Substitutions in a minibinder against an archaeal NUDIX protein

The binder covered a highly charged surface of an archaeal NUDIX domain-containing protein, where helices near the end of the chain meet neighboring loops and a strand. Arginines, lysines and glutamates surrounded an exposed isoleucine there. All structures and outcomes below came from computation, with none measured by experiment.

Target sequence: MKFPTYPIPAVAAVIEEQGQVLLVKRGVEPSKGRWSLPGGKIELGEPFKVALQREIREELQVEIEVQNLYAVKEYIEHDEDGAIKWHYIILDFRCKLLSGPPTASSDALEVTWVRPEDLIEMRLTRTTRELLKDKFPS

Starting binder, the first working design: SKIIKRLSMYINNEGEILVSSEVDDEKAEKLQKIVLDEVEQIKEDAGVDDSDNFEFIIRVEVDDDGDVEITINLYDADTNNLLVEKRIYIKN

The first variant changed binder arginine 59 to glutamate, on the third strand, where the arginine lay against target Glu121. The calculation strongly disfavored it. No reliable binding mode emerged, plausibly because one negative charge now faced another.

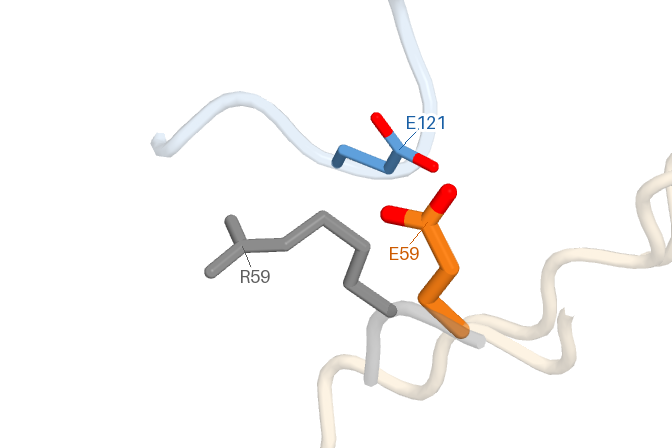
Arginine 59 to glutamate near target Glu121, with the old side chain gray, the new one orange and target residues blue. Only one of the repeated predictions is pictured each time, with dashes for its possible hydrogen bonds; the description keeps to bonds found in a majority of the models.

Next came arginine 59 to asparagine, again opposite target Glu121. This too was heavily disfavored, and the binder could not be placed with confidence. Asparagine is neutral, so repulsion alone could not explain both results. Arginine's reach or positive charge probably mattered.

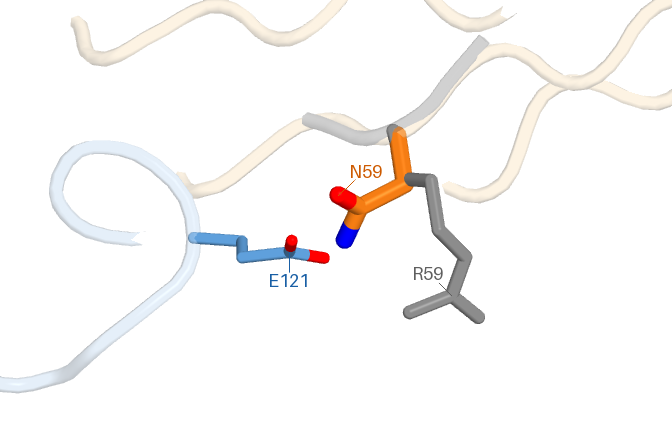
Arginine 59 to asparagine, with target Glu121.

Binder alanine 77 to aspartate altered a loop residue whose backbone hydrogen-bonded to target Arg34. The calculation strongly favored it, and it became the working design. Asp77 kept that bond and added salt bridges to target Arg34 and Arg126, while binder Asn13, Phe54 and Glu55 gained contacts with Arg126. A carboxylate apparently suited this cluster of positive charges.

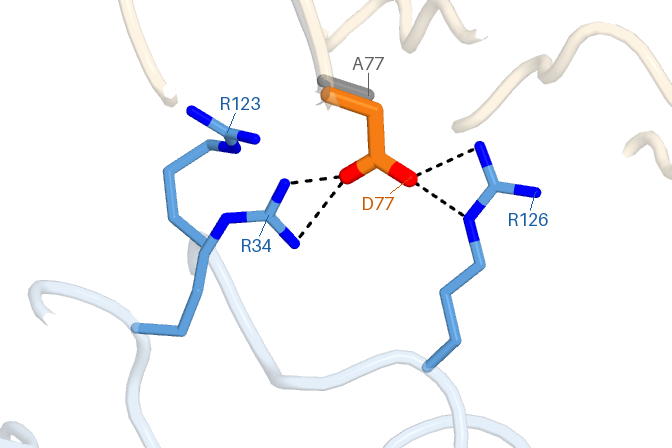
Alanine 77 to aspartate, with target Arg34, Arg123 and Arg126.

Asparagine 13 to histidine was paired with tyrosine 75 to phenylalanine. The asparagine had hydrogen-bonded to target Arg126, and the tyrosine had rested on target Arg123. The pair was disfavored. Phe75 still met Arg123, but His13 found no lasting partner, and binder Phe54 and Glu55 lost contacts with Arg126. Disruption around that arginine was a likely cause, though neither substitution was tested alone.

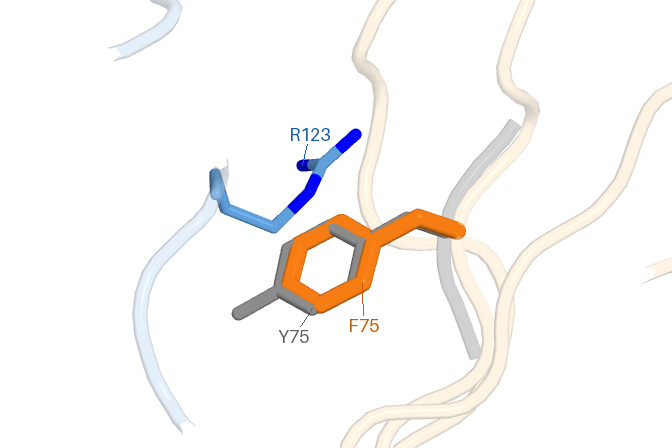
Tyrosine 75 to phenylalanine, with target Arg123.

Another variant combined isoleucine 58 to glutamate with arginine 59 to glycine. Ile58 had only grazed target Glu121, beside the contact made by Arg59. The result was strongly disfavored, with no dependable model of the complex. Losing the arginine may have been enough, as before.

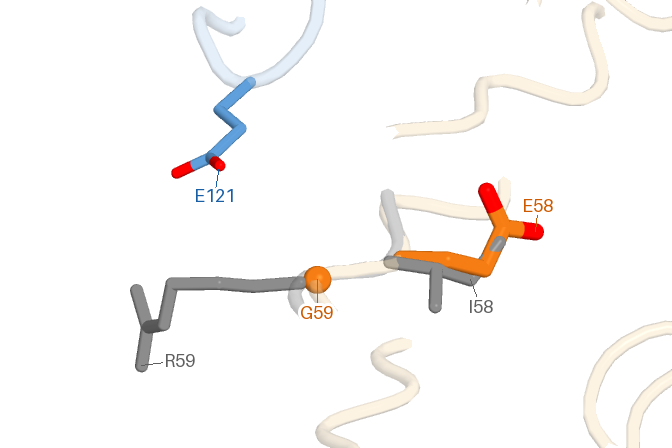
Isoleucine 58 to glutamate and arginine 59 to glycine near target Glu121, laid onto the earlier design's pose.

On the same strand, phenylalanine 54 to isoleucine accompanied isoleucine 57 to tyrosine. The Phe54 backbone had bonded to target Arg126, and Ile57 had sat against target Glu121 and Arg123. The calculation disfavored this variant. Tyr57 kept both neighbors, but Ile54 and binder Asn13, Glu14 and Glu55 all lost contacts with Arg126, suggesting that the surrounding loops had shifted.

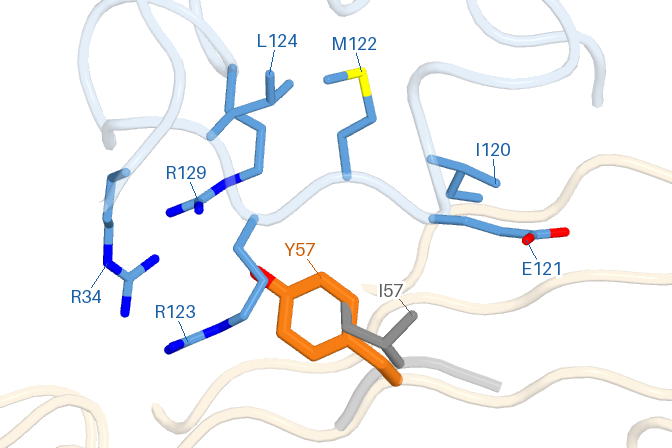
Isoleucine 57 to tyrosine, with target residues including Glu121 and Arg123.

Tyrosine 75 to isoleucine replaced the fourth-strand ring lying on target Arg123. It was disfavored. Ile75 still touched Arg123 and binder Asn80 gained contacts, but binder Glu55 lost its salt bridge to Arg123 and Asp77 its backbone bond to target Arg34. A flat ring may have positioned the arginine better than a branched side chain.

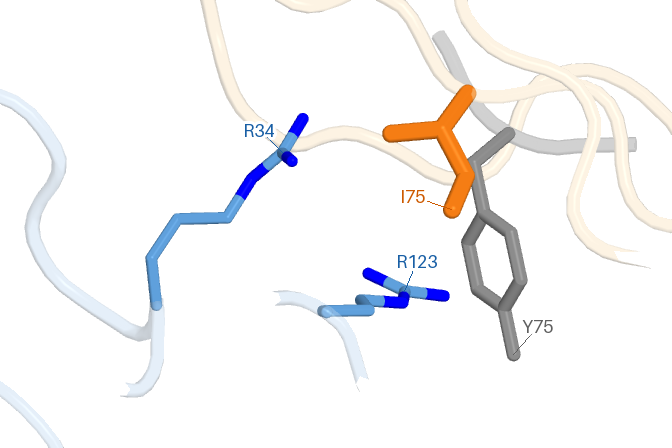
Tyrosine 75 to isoleucine, with target Arg34 and Arg123.

Asparagine 13 to proline and glutamate 14 to aspartate changed the loop that held target Arg126 by a hydrogen bond and a salt bridge, respectively. This combination was disfavored by the calculation. Neither new residue stayed in contact, and binder Phe54 and Glu55 also let go of Arg126. Proline lacks a polar side chain, and aspartate may have been too short.

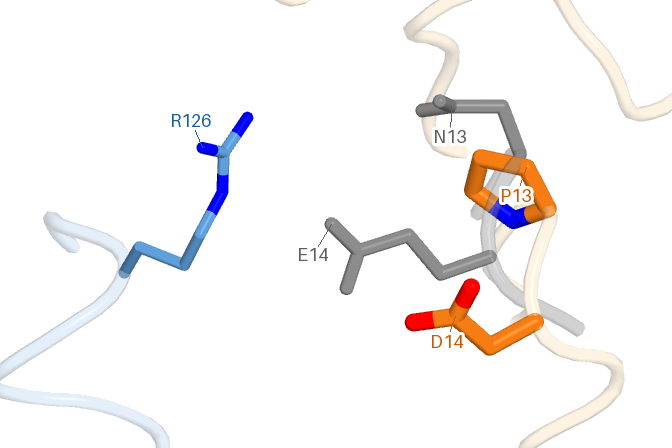
Asparagine 13 to proline and glutamate 14 to aspartate, with target Arg126.

On the second strand, leucine 18 to tyrosine was made with serine 20 to tyrosine. Leu18 had lain against target Arg129 and Lys133, and Ser20 against target Ile120. The calculation favored the pair, and both were carried forward. Tyr18 retained the leucine's partners, reached target Ile120 and Phe136, and hydrogen-bonded to Glu130, while Tyr20 rested on Glu117 and Pro137. The larger rings probably covered enough additional surface to offset the lost salt bridge between binder Glu16 and target Lys133.

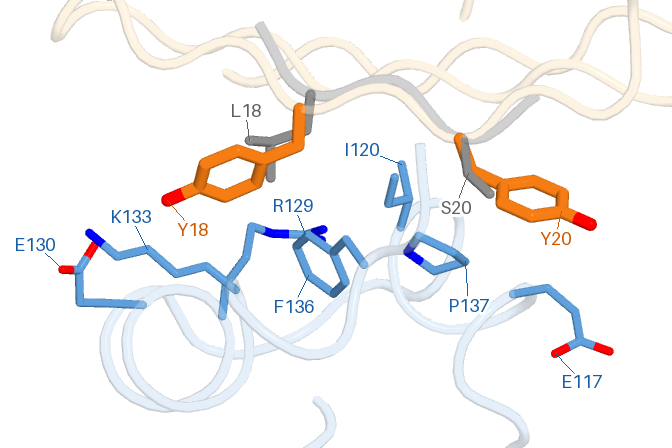
Leucine 18 to tyrosine and serine 20 to tyrosine, with target Glu117, Ile120, Arg129, Glu130, Lys133, Phe136 and Pro137.

Tyrosine 75 to tryptophan enlarged the ring against target Arg123. The calculation was essentially indifferent, and the tyrosine stayed. Trp75 made the same contact, while binder Asn80 stopped leaning on target Arg34. An aromatic face seemed sufficient here, with no return on extra bulk.

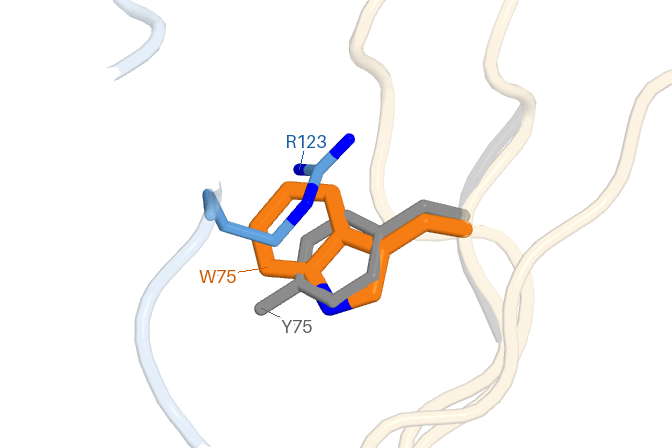
Tyrosine 75 to tryptophan, with target Arg123.

The next variant combined tyrosine 10 to alanine, phenylalanine 54 to tyrosine, asparagine 73 to lysine and arginine 87 to glutamate. Tyr10 had lain on target Arg129 and the Phe54 backbone had bonded to target Arg126, while the other two made no persistent contact. The set was favored and entered the working design. Ala10 only brushed target Ile120 and Arg129, Tyr54 kept the backbone bond, and Lys73 and Glu87 stayed clear of the target. Binder Glu55 traded target Arg126 for Arg129, and new salt bridges joined binder Arg6 to target Glu121 and binder Asp77 to target Arg123. This improved charge pairing may explain the gain, but no single substitution could be credited.

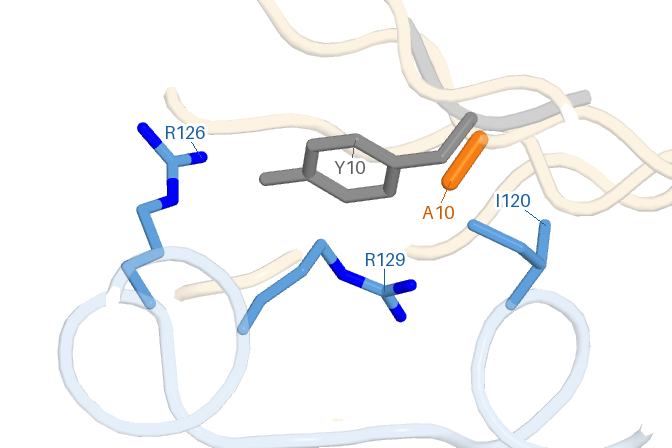
Tyrosine 10 to alanine, with target Ile120, Arg126 and Arg129.

Asparagine 53 to aspartate and tyrosine 54 to glutamate followed. Asn53 had been at the fringe of target Arg126, to which the Tyr54 backbone bonded. The calculation disfavored them. Neither acid engaged the arginine, and binder Asn12 and Asn13 lost it too. Nearby negative charge was apparently no replacement for the right local geometry.

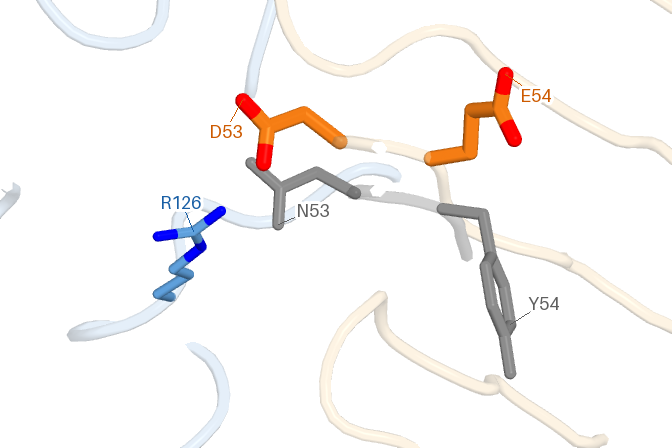
Asparagine 53 to aspartate and tyrosine 54 to glutamate, with target Arg126.

Asparagine 13 to methionine, tyrosine 54 to phenylalanine, isoleucine 57 to valine and aspartate 76 to phenylalanine were then made together. Asn13 and Tyr54 had bonded to target Arg126, Ile57 had touched target Glu121 and Arg123, and Asp76 had skimmed Arg123. This variant was strongly disfavored. Val57 reached only Glu121, the other new residues held no contact, and binder Asn12 and Asp77 lost Arg126. Thinner contact with both arginines was the likely cost, although Phe54 had been compatible with earlier working designs.

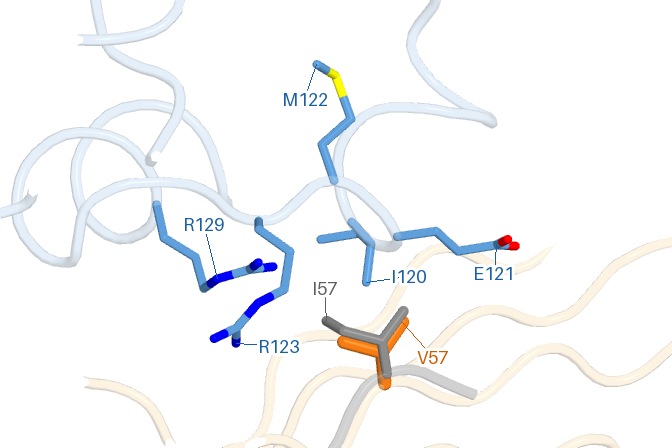
Isoleucine 57 to valine, with target Ile120, Glu121, Met122, Arg123 and Arg129.

Tyrosine 18 to glutamine came with aspartate 77 to lysine. The ring had covered target Ile120, Arg129 and Lys133, and the acid had paired with target Arg34, Arg123 and Arg126. The calculation went heavily against this variant and gave no trustworthy placement. Repulsion between lysine and the arginines, the missing ring, or both could have been responsible.

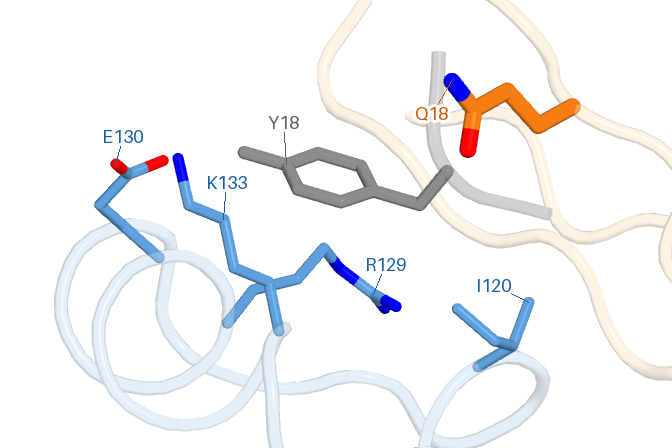
Tyrosine 18 to glutamine, laid onto the earlier design's pose, with target Ile120, Arg129, Glu130 and Lys133.

Asparagine 13 to tyrosine and glutamate 14 to isoleucine replaced the loop's polar partners for target Arg126. They were strongly disfavored, and the binder's position became uncertain. The bulkier, less polar loop presumably could not hold the arginine.

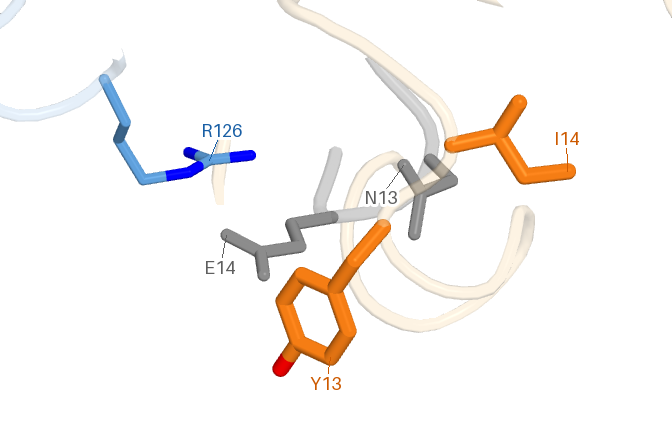
Asparagine 13 to tyrosine and glutamate 14 to isoleucine, with target Arg126.

Glutamate 14 to isoleucine was also tried alone, at the salt bridge to target Arg126. It was likewise strongly disfavored, with no convincing complex. This substitution was therefore sufficient for a large loss, probably because isoleucine cannot balance the arginine's charge.

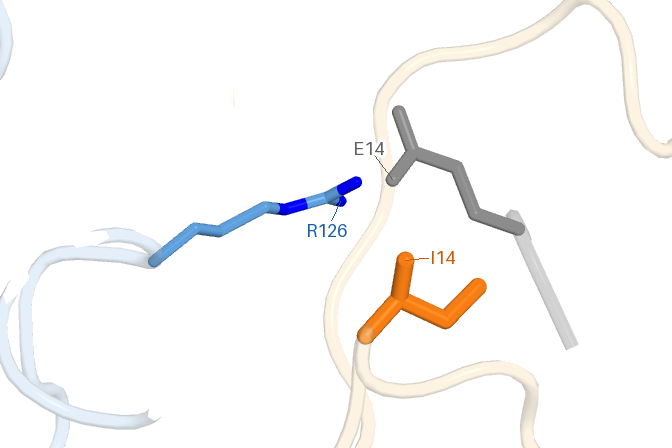
Glutamate 14 to isoleucine, laid onto the earlier design's pose, with target Arg126.

The best design carried Ala10, Tyr18, Tyr20, Tyr54, Lys73, Asp77 and Glu87. The calculation strongly favored it over the start and predicted its interface with confidence.

Final binder sequence: SKIIKRLSMAINNEGEIYVYSEVDDEKAEKLQKIVLDEVEQIKEDAGVDDSDNYEFIIRVEVDDDGDVEITIKLYDDDTNNLLVEKEIYIKN

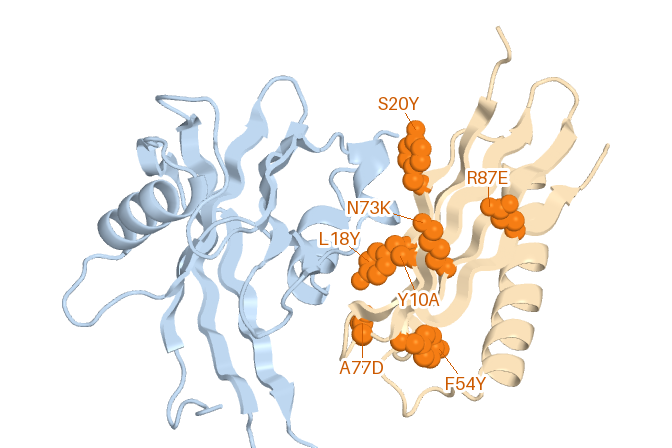
The final complex, with the target pale blue, the binder pale orange and side chains that differ from the start as orange spheres.

Overall, the predictions favored acids placed precisely against the target's arginines: binder Glu14 at Arg126, Asp77 among Arg34, Arg123 and Arg126, and Glu55 beside Arg34, Arg123 and Arg129. Binder Asn13 and the backbone at position 54 completed the modelled hold on Arg126. Opposite target Glu121 they favored arginine at binder position 59, with Arg6 also pairing there. They favored an aromatic ring at binder position 75 against target Arg123, and tyrosines at 18 and 20, tested together, over the patch from target Ile120 to Pro137. The changes to avoid, on these predictions, were replacing binder Arg59, making position 14 hydrophobic, putting isoleucine at 75 and disturbing the loops around target Arg126. Lysine at 77 and added acids at 53 and 54 also appeared unsuitable, though these were seen only in combinations.